# Editing a minibinder against a histidine triad protein

The target was a histidine triad (HIT) protein from Actinomycetes.

Target sequence: MHHHEPADYHCPFCHLTPDREPDVVYRDERVFALICPQWWPRNAGHLLIVPLAHHENLYDLPTADGHAVFDATRTLARAMRTAYDCAGVSTRQHNEPAGDQHVWHFHQHLFPRYPGDDLYATPPQPDRLPADRRHAYAERLRAALTA

Starting binder sequence: GEYTREELSALAKIVGEEAFDIYLEIKDSGDYALFRRRYERLVKEAQREYGISDIVFERLVVAYFLNAAIERAGENPWFLLPV

Computed backbone of the complex, before any changes:
């Protein structure tokens, strides 16, 4: 079947408080977005775009939440191009274990891209992007969103 | 060995709680690369010991680690794990 979360799952994304997270750069009534602590060497400062409502995967995501994620992705992609002066963006979204899903709450990645960065051939770093670096990326994106 | 989903979940809960113990040892240091290495070793050793090849097992370990952190410590260390 398509459902993999255990019955007693405490969802870590539902336990976030977006209003109090300094890494959060965007919030509306349905979604929020924050700097991802997991990072790739040439693509640091990428975003997670997360619906507030708990739905495990793409198949369960209500249409209205899907529209909200997509609208936020468009807005954030434009801000990212400005803030990071990147050459493009890529999105990734994972469903089920074989699709590399680890957290059972729908979320979309948005990456800044640069010529030759080899994102899809490069593993993520074993550490996490430090808080001061995440805060700096968040400030750049927030500035671009308000310009 | 083949396991039912219930058996796999029970084993993953044990391993997830062991991963939480590792987190408790390390969290004040902030050495998250060390956490990742010890966590990965723990999961691989459990897979060998119990004869588990199922990709679902590691995903269940992640879920039970997070459950333990939230329920027992009121902490949400989701950032330590793949997303």

All structures and outcomes came from computed predictions of the interface, and none was measured.

## 1. Leu66 to Met

Predicted binding of the target improved after the binder edit Leu66 to Met. In the binder's third helix, both side chains rested against the target's Pro12, so that contact alone did not explain the gain. The more flexible methionine may have helped the binder's C-terminal loop settle, since Leu81 now reached the target's Val103. This mutant became the reference, the design against which further edits were compared.

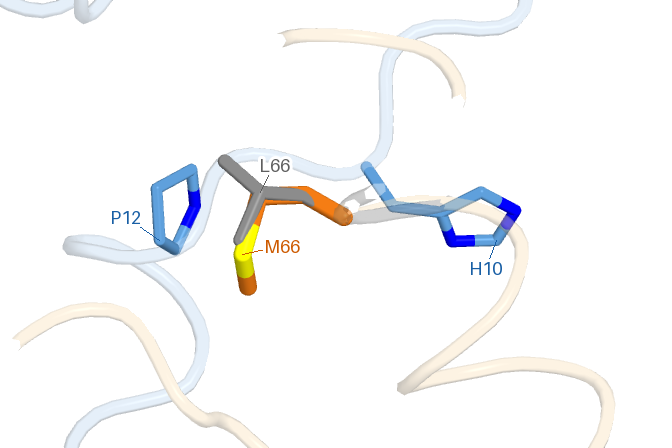
Binder Leu66 to Met, with the old side chain in gray, the new one in orange and target His10 and Pro12 in blue. Each close-up shows one of several predicted models, with close polar atoms joined by dashes; the description keeps to bonds found in a majority of the models.

## 2. Ala63 to Gly, Tyr64 to Leu, Asn67 to Gln

The sequence containing Ala63 to Gly, Tyr64 to Leu and Asn67 to Gln was predicted to bind far more loosely and was dropped. These third-helix positions had held the target's Pro6, Asp8, Tyr9 and His10, with hydrogen bonds from Tyr64 to Asp8 and from Asn67 to the backbone of Asp8 and His10. Only a contact between Gln67 and the target's His10 remained. Losing this patch probably caused the decline, though no single edit could be blamed.

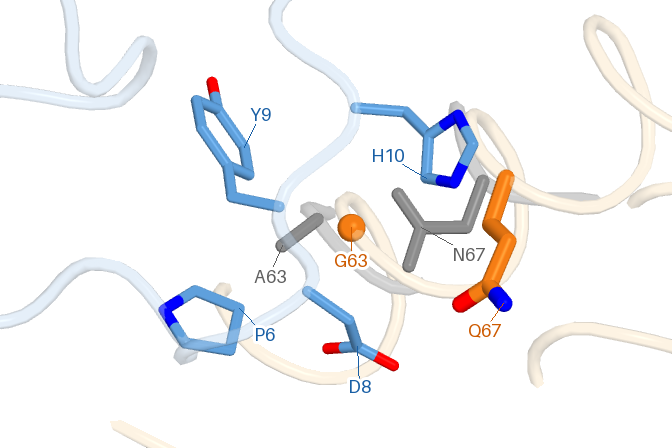
Binder Asn67 to Gln and Ala63 to Gly beside target Pro6, Asp8, Tyr9 and His10.

## 3. Tyr64 to Glu, Pro82 to Val

Given Tyr64 to Glu and Pro82 to Val, binding was expected to diminish, and the reference stood. In the binder's terminal loop, Val82 touched the target's His102 as proline had. Glu64, however, lost hold of the target's Pro6 and Asp8. Trading an aromatic hydrogen-bond donor for a negative charge near an aspartate seemed the likelier cost.

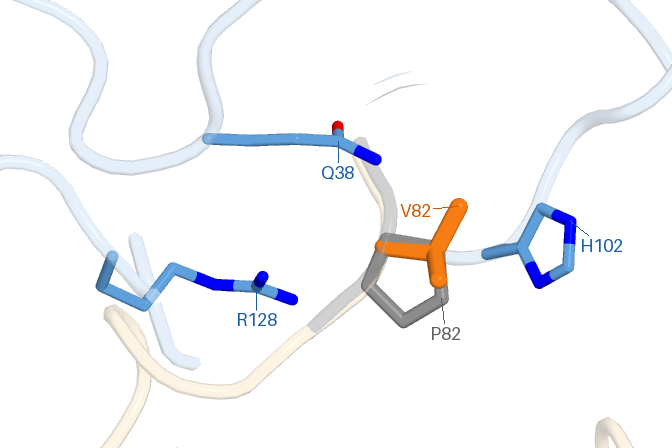
Binder Pro82 to Val with target Gln38, His102 and Arg128.

## 4. Arg59 to Tyr, Asn76 to Asp, Phe79 to Arg

This mutant combined Arg59 to Tyr, Asn76 to Asp and Phe79 to Arg: predicted binding worsened sharply, and none was kept. Tyr59, in the third helix, retained a hydrogen bond to the target's Pro97 backbone but exchanged those to Gln101 and His102 for one to Asp100. In the binder's loop, Asp76 lost the bond to the target's Pro12 backbone, presumably for lack of an amide donor. Arg79 formed salt bridges with the target's Glu21 and Asp23 but lay near its positive Arg134. The new polar contacts evidently did not offset the combined costs.

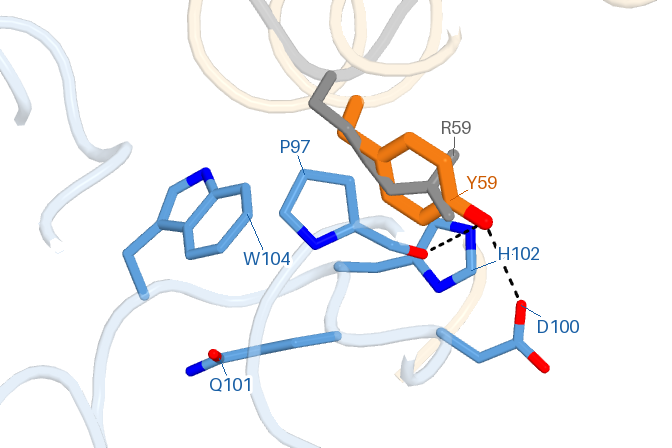
Binder Arg59 to Tyr among target Pro97, Asp100, Gln101, His102 and Trp104.

## 5. Phe79 to Glu, Pro82 to Arg

Edits: Phe79 to Glu and Pro82 to Arg. Predicted verdict: neutral for binding. The two loop positions kept their contacts and added salt bridges, Glu79 with the target's Arg134 and Arg82 with its Asp100. Charge pairs often gain little over contact with water, which may explain the tie. The reference was unchanged.

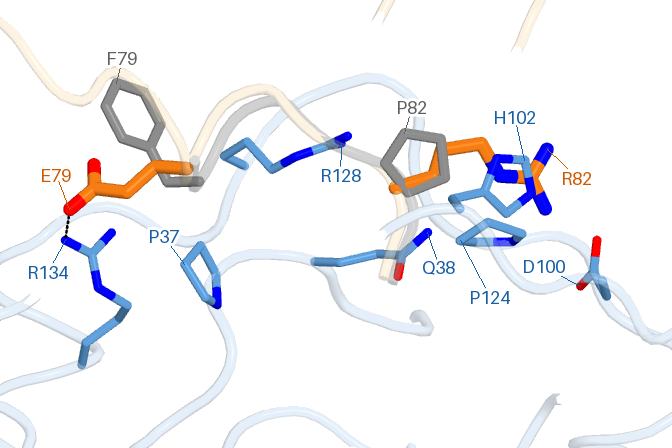
Binder Pro82 to Arg and Phe79 to Glu with target Pro37, Asp100, His102, Arg128 and Arg134.

## 6. Tyr64 to Phe, Leu81 to Thr

For Tyr64 to Phe with Leu81 to Thr, computed binding deteriorated relative to the reference, which was retained. Without the hydroxyl, Phe64 could not hydrogen-bond to the target's Asp8 and only grazed it and Pro6. In the loop, the smaller Thr81 gave up leucine's close fit against the target's Pro12 and Val103. Either loss could have been responsible.

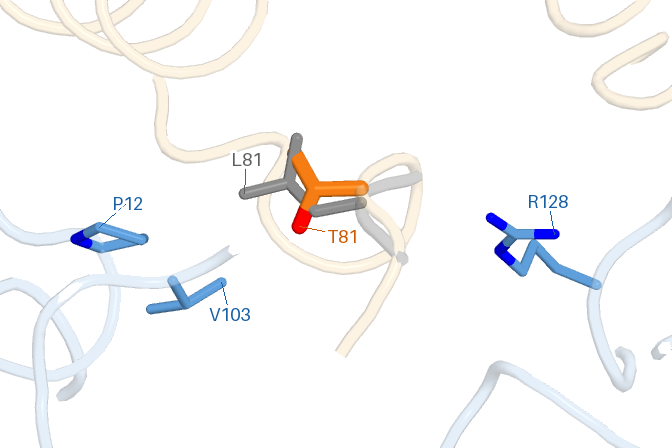
Binder Leu81 to Thr near target Pro12, Val103 and Arg128.

## 7. Leu60 to Asn, Phe79 to His

Modelled binding after Leu60 to Asn and Phe79 to His deteriorated, so both were discarded. His79 preserved the contacts with the target's Pro37 and Arg128. In the third helix, Asn60 traded a nonpolar contact with the target's Pro6 for a hydrogen bond to its Trp104. Both edits reduced hydrophobic surface, a possible reason for the decline.

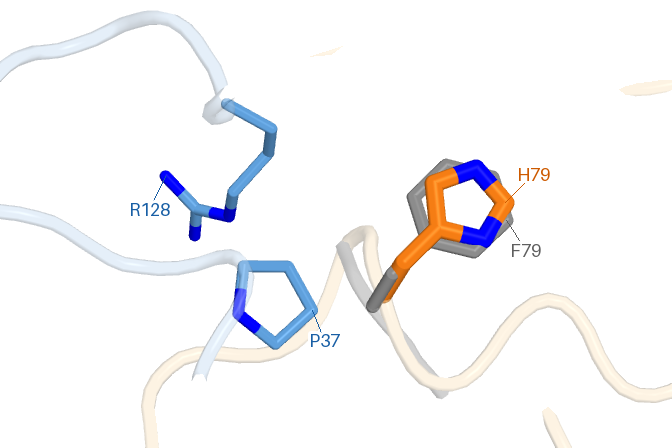
Binder Phe79 to His with target Pro37 and Arg128.

## 8. Glu58 to Thr, Asn76 to Leu, Phe79 to Arg

The sequence containing Glu58 to Thr, Asn76 to Leu and Phe79 to Arg was predicted to bind much more loosely and was set aside. Glu58, in the third helix, had had little contact to lose. Leu76 lay against the target's Pro12 and His15 but offered no hydrogen bond, while Arg79 again paired with the target's Glu21 and Asp23, close to Arg134. As in mutant 4, a steep fall accompanied replacing Asn76 and introducing Arg79, whose effects could not be separated.

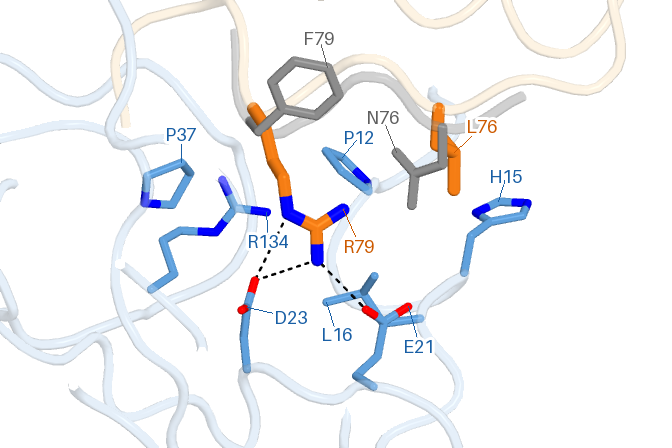
Binder Phe79 to Arg and Asn76 to Leu with target Pro12, His15, Glu21, Asp23 and Arg134.

## 9. Ala33 to Ser, Ile70 to Tyr

Given Ala33 to Ser and Ile70 to Tyr, expected binding was essentially unaltered, and the reference stayed. In the second helix, Ser33 replaced contacts with the target's Pro126 and Asp127 with a hydrogen bond to the Asp127 backbone. In the third, Tyr70 kept the target's His10 but lost His15, and the binder's Glu71 let go of His10. Gains and losses may have cancelled.

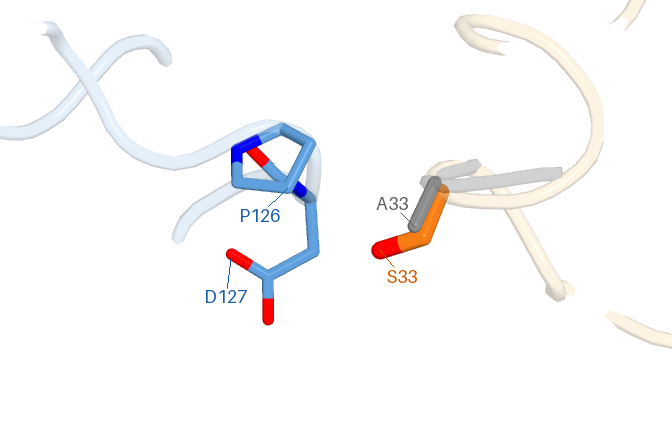
Binder Ala33 to Ser beside target Pro126 and Asp127.

## 10. Ser9 to Val, Trp78 to Tyr, Pro82 to Arg

Here the edits were Ser9 to Val, Trp78 to Tyr and Pro82 to Arg: predicted binding improved, and all three entered the reference. Position 9, in the first helix, had no lasting target contact before or after, though the binder's nearby Lys13 gained a salt bridge with the target's Asp8. In the loop, Tyr78 kept the target's Leu16, Leu34 and Pro37 but no longer reached Pro12, Phe13 or Leu48. Arg82 added a hydrogen bond to the target's His102. The new polar contacts may have helped, but no edit could be credited alone.

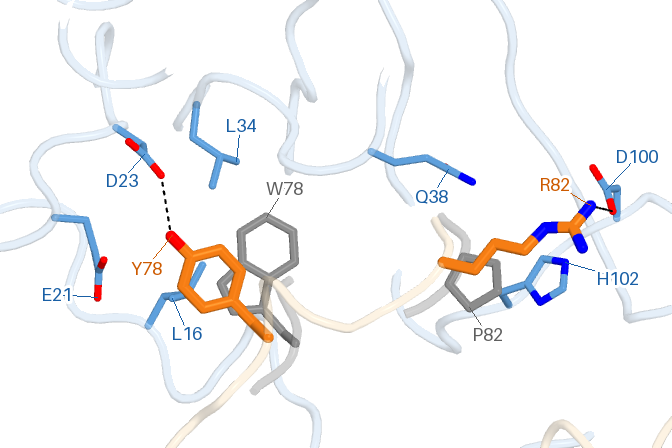
Binder Trp78 to Tyr and Pro82 to Arg with target Leu16, Glu21, Leu34, Asp100 and His102.

## 11. Asn76 to Ser, Leu81 to Tyr

Edits: Asn76 to Ser and Leu81 to Tyr. Predicted verdict: destabilizing for binding. In the current reference, Asn76 hydrogen-bonded to the target's backbone at Pro12 and His15, whereas the shorter serine bonded only at Pro12. Tyr81 left the target's Pro12 and Val103 for His102, and its backbone bonded to the target's Gln38. The bulky ring may have displaced the loop. Neither edit was kept.

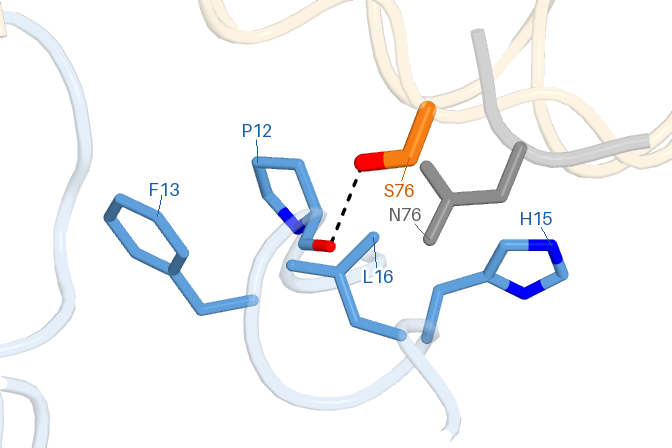
Binder Asn76 to Ser beside target Pro12, Phe13, His15 and Leu16.

## 12. Arg36 to Ile, Val62 to Gln

For Arg36 to Ile with Val62 to Gln, computed binding improved relative to the reference, and both were carried forward. In the second helix, Ile36 gave up arginine's hydrogen bond to the target's Pro126 backbone and leaned against its Arg128. In the third, Gln62 hydrogen-bonded to the target's His102 backbone, where valine had made no stable contact. Both a neutral neighbor for Arg128 and a longer polar side chain at 62 plausibly contributed.

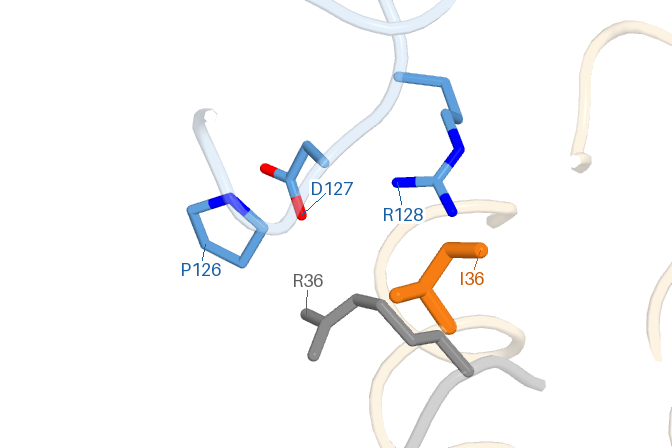
Binder Arg36 to Ile with target Pro126, Asp127 and Arg128.

## 13. Tyr78 to Trp

Predicted binding after Tyr78 to Trp remained comparable, so tyrosine stayed. Tryptophan regained the target's Phe13 and Leu48 but forfeited the hydrogen bonds that tyrosine now made to its Glu21 and Asp23. Wider nonpolar coverage apparently balanced those bonds, suggesting that the gain in mutant 10 owed more to its other edits.

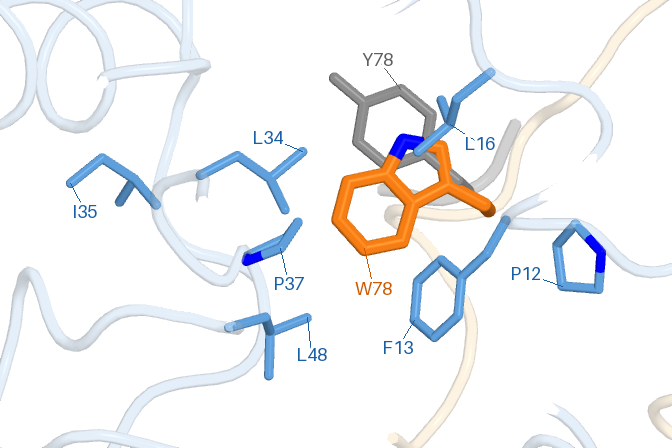
Binder Tyr78 to Trp among target Phe13, Leu16, Leu34, Pro37 and Leu48.

## 14. Val83 to Met

The sequence containing Val83 to Met was modelled to bind about as tightly as the reference, which stood. At the binder's C-terminus, methionine kept the target's Leu48, lost Val103 and added Phe13 and Cys36. Its backbone still hydrogen-bonded to the target's Gln38, His107 and His109, and those bonds may have mattered more than side-chain shape.

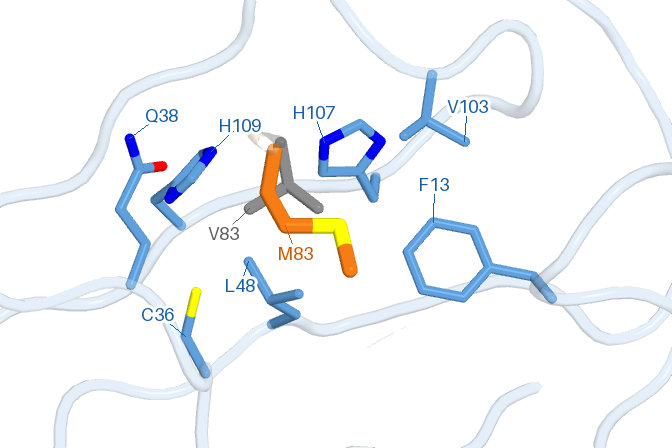
Binder Val83 to Met with target Phe13, Cys36, Gln38, Leu48, His107 and His109.

## 15. Ile70 to Met, Tyr78 to Asn

Given Ile70 to Met and Tyr78 to Asn, weaker binding was expected, and the mutant was dropped. Met70 retained the target's His10 and His15 and added Pro12. Asn78 only brushed the target's Pro12 and Leu16, losing the ring's nonpolar contacts and the bonds to Glu21 and Asp23. Vacating that pocket was the more probable cause.

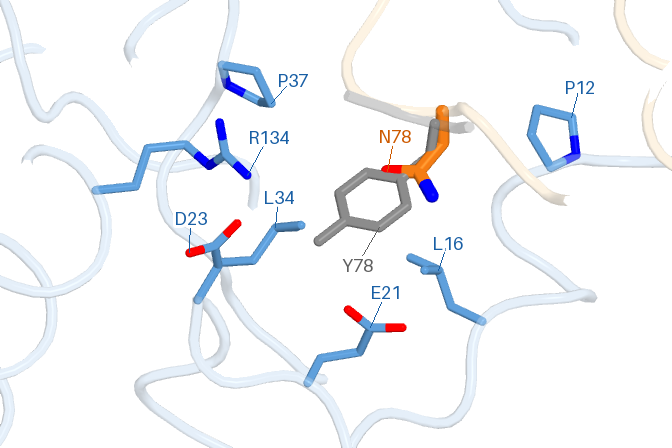
Binder Tyr78 to Asn with target Pro12, Leu16, Glu21, Asp23, Leu34 and Pro37.

## 16. Arg59 to Met, Leu81 to Lys

This mutant paired Arg59 to Met with Leu81 to Lys: predicted binding worsened greatly, and the reference held. Arg59 had hydrogen-bonded to the target's Pro97, Gln101 and His102, while Leu81 had touched its Pro12 and made a backbone bond to its Arg128. The mutant could not be placed reliably on the target, leaving no new contacts to explain the result.

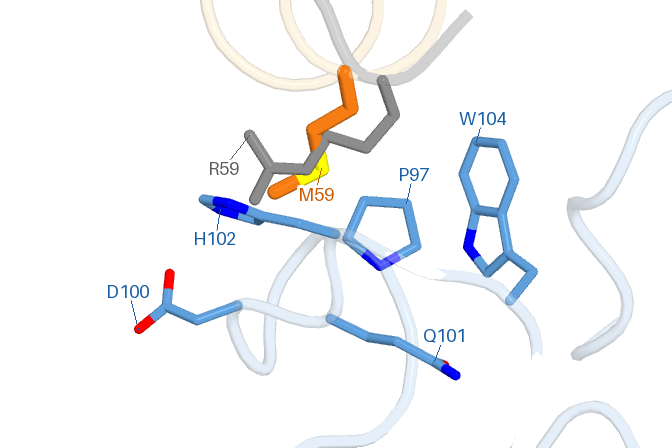
Binder Arg59 to Met with target Pro97, Asp100, Gln101, His102 and Trp104.

## 17. Arg59 to Met

Edit: Arg59 to Met alone. Predicted verdict: neutral for binding. Methionine lost arginine's hydrogen bonds but still lay against the target's Pro97, His102 and Trp104, so a long, flexible side chain apparently sufficed. This implicated Lys81 in mutant 16, at least alongside Met59, perhaps because it put a charge in a nonpolar spot. The reference kept Arg59.

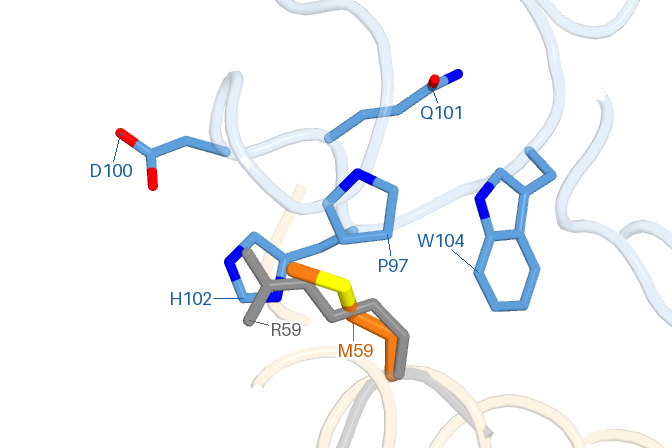
Binder Arg59 to Met beside target Pro97, Gln101, His102 and Trp104.

## 18. Met66 to Lys, Tyr78 to Ile

For Met66 to Lys with Tyr78 to Ile, computed binding deteriorated relative to the reference, and neither was adopted. Met66 by now only skimmed the target's Pro12, and lysine's contacts were similarly faint. Ile78 met only the target's Phe13, abandoning Leu16, Glu21, Asp23, Leu34 and Pro37. The binder's Gln62 also lost its bond to the target's His102. The missing aromatic ring was a likely cause, though lysine may have contributed.

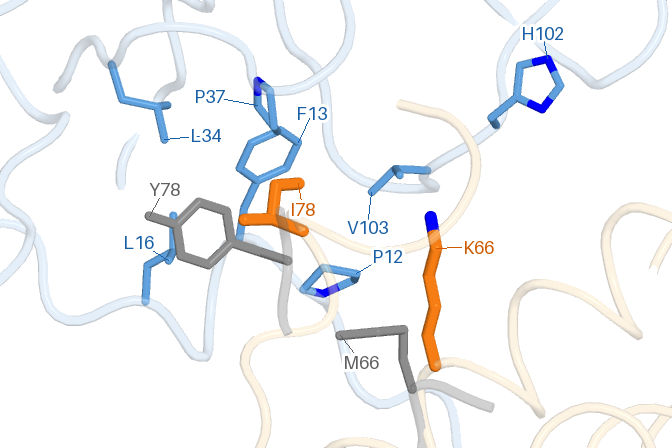
Binder Tyr78 to Ile and Met66 to Lys with target Pro12, Phe13, Leu16, Leu34, Pro37 and His102.

## The final design

Mutant 12 was the best overall, with predicted binding far better than the start and a confidently modelled interface. It carried Ser9 to Val, Arg36 to Ile, Val62 to Gln, Leu66 to Met, Trp78 to Tyr and Pro82 to Arg.

Final binder sequence: GEYTREELVALAKIVGEEAFDIYLEIKDSGDYALFIRRYERLVKEAQREYGISDIVFERLVQAYFMNAAIERAGENPYFLLRV

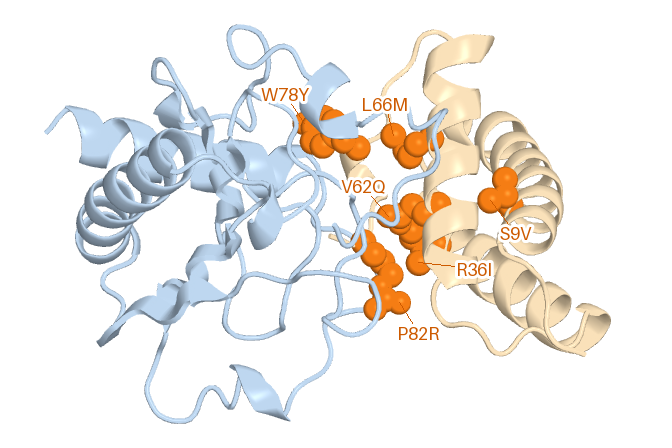
The final complex, with the target in pale blue, the binder in pale orange and side chains that differ from the start as orange spheres.

## What the target wants from a binder

The binder's third helix and terminal loop carried most of the modelled interface. Because most edits came in groups, the preferences at single positions were largely inferred.

In the helix, the predictions favored Tyr64 and Asn67 as hydrogen-bond partners for the target's Asp8 and His10, a nonpolar Leu60 against its Pro6, and methionine over leucine at 66. Position 59 accepted either arginine or methionine along the target's Pro97, His102 and Trp104. Gln62, reaching the target's backbone, was favored jointly with Ile36 against its Arg128.

In the loop, they favored Asn76 for bonding to the target's backbone, a large aromatic at 78 against the target's Leu16, Leu34 and Pro37, and leucine at 81. Arg82 was part of one improvement but neutral in another combination. Valine and methionine both served at 83, where the backbone bonded to the target's Gln38, His107 and His109.

The predictions disfavored mutants that replaced Tyr64 or Asn76, removed the ring at 78, placed arginine at 79 near the target's Arg134, or made 81 polar, aromatic or charged, even when new salt bridges or hydrogen bonds appeared in exchange.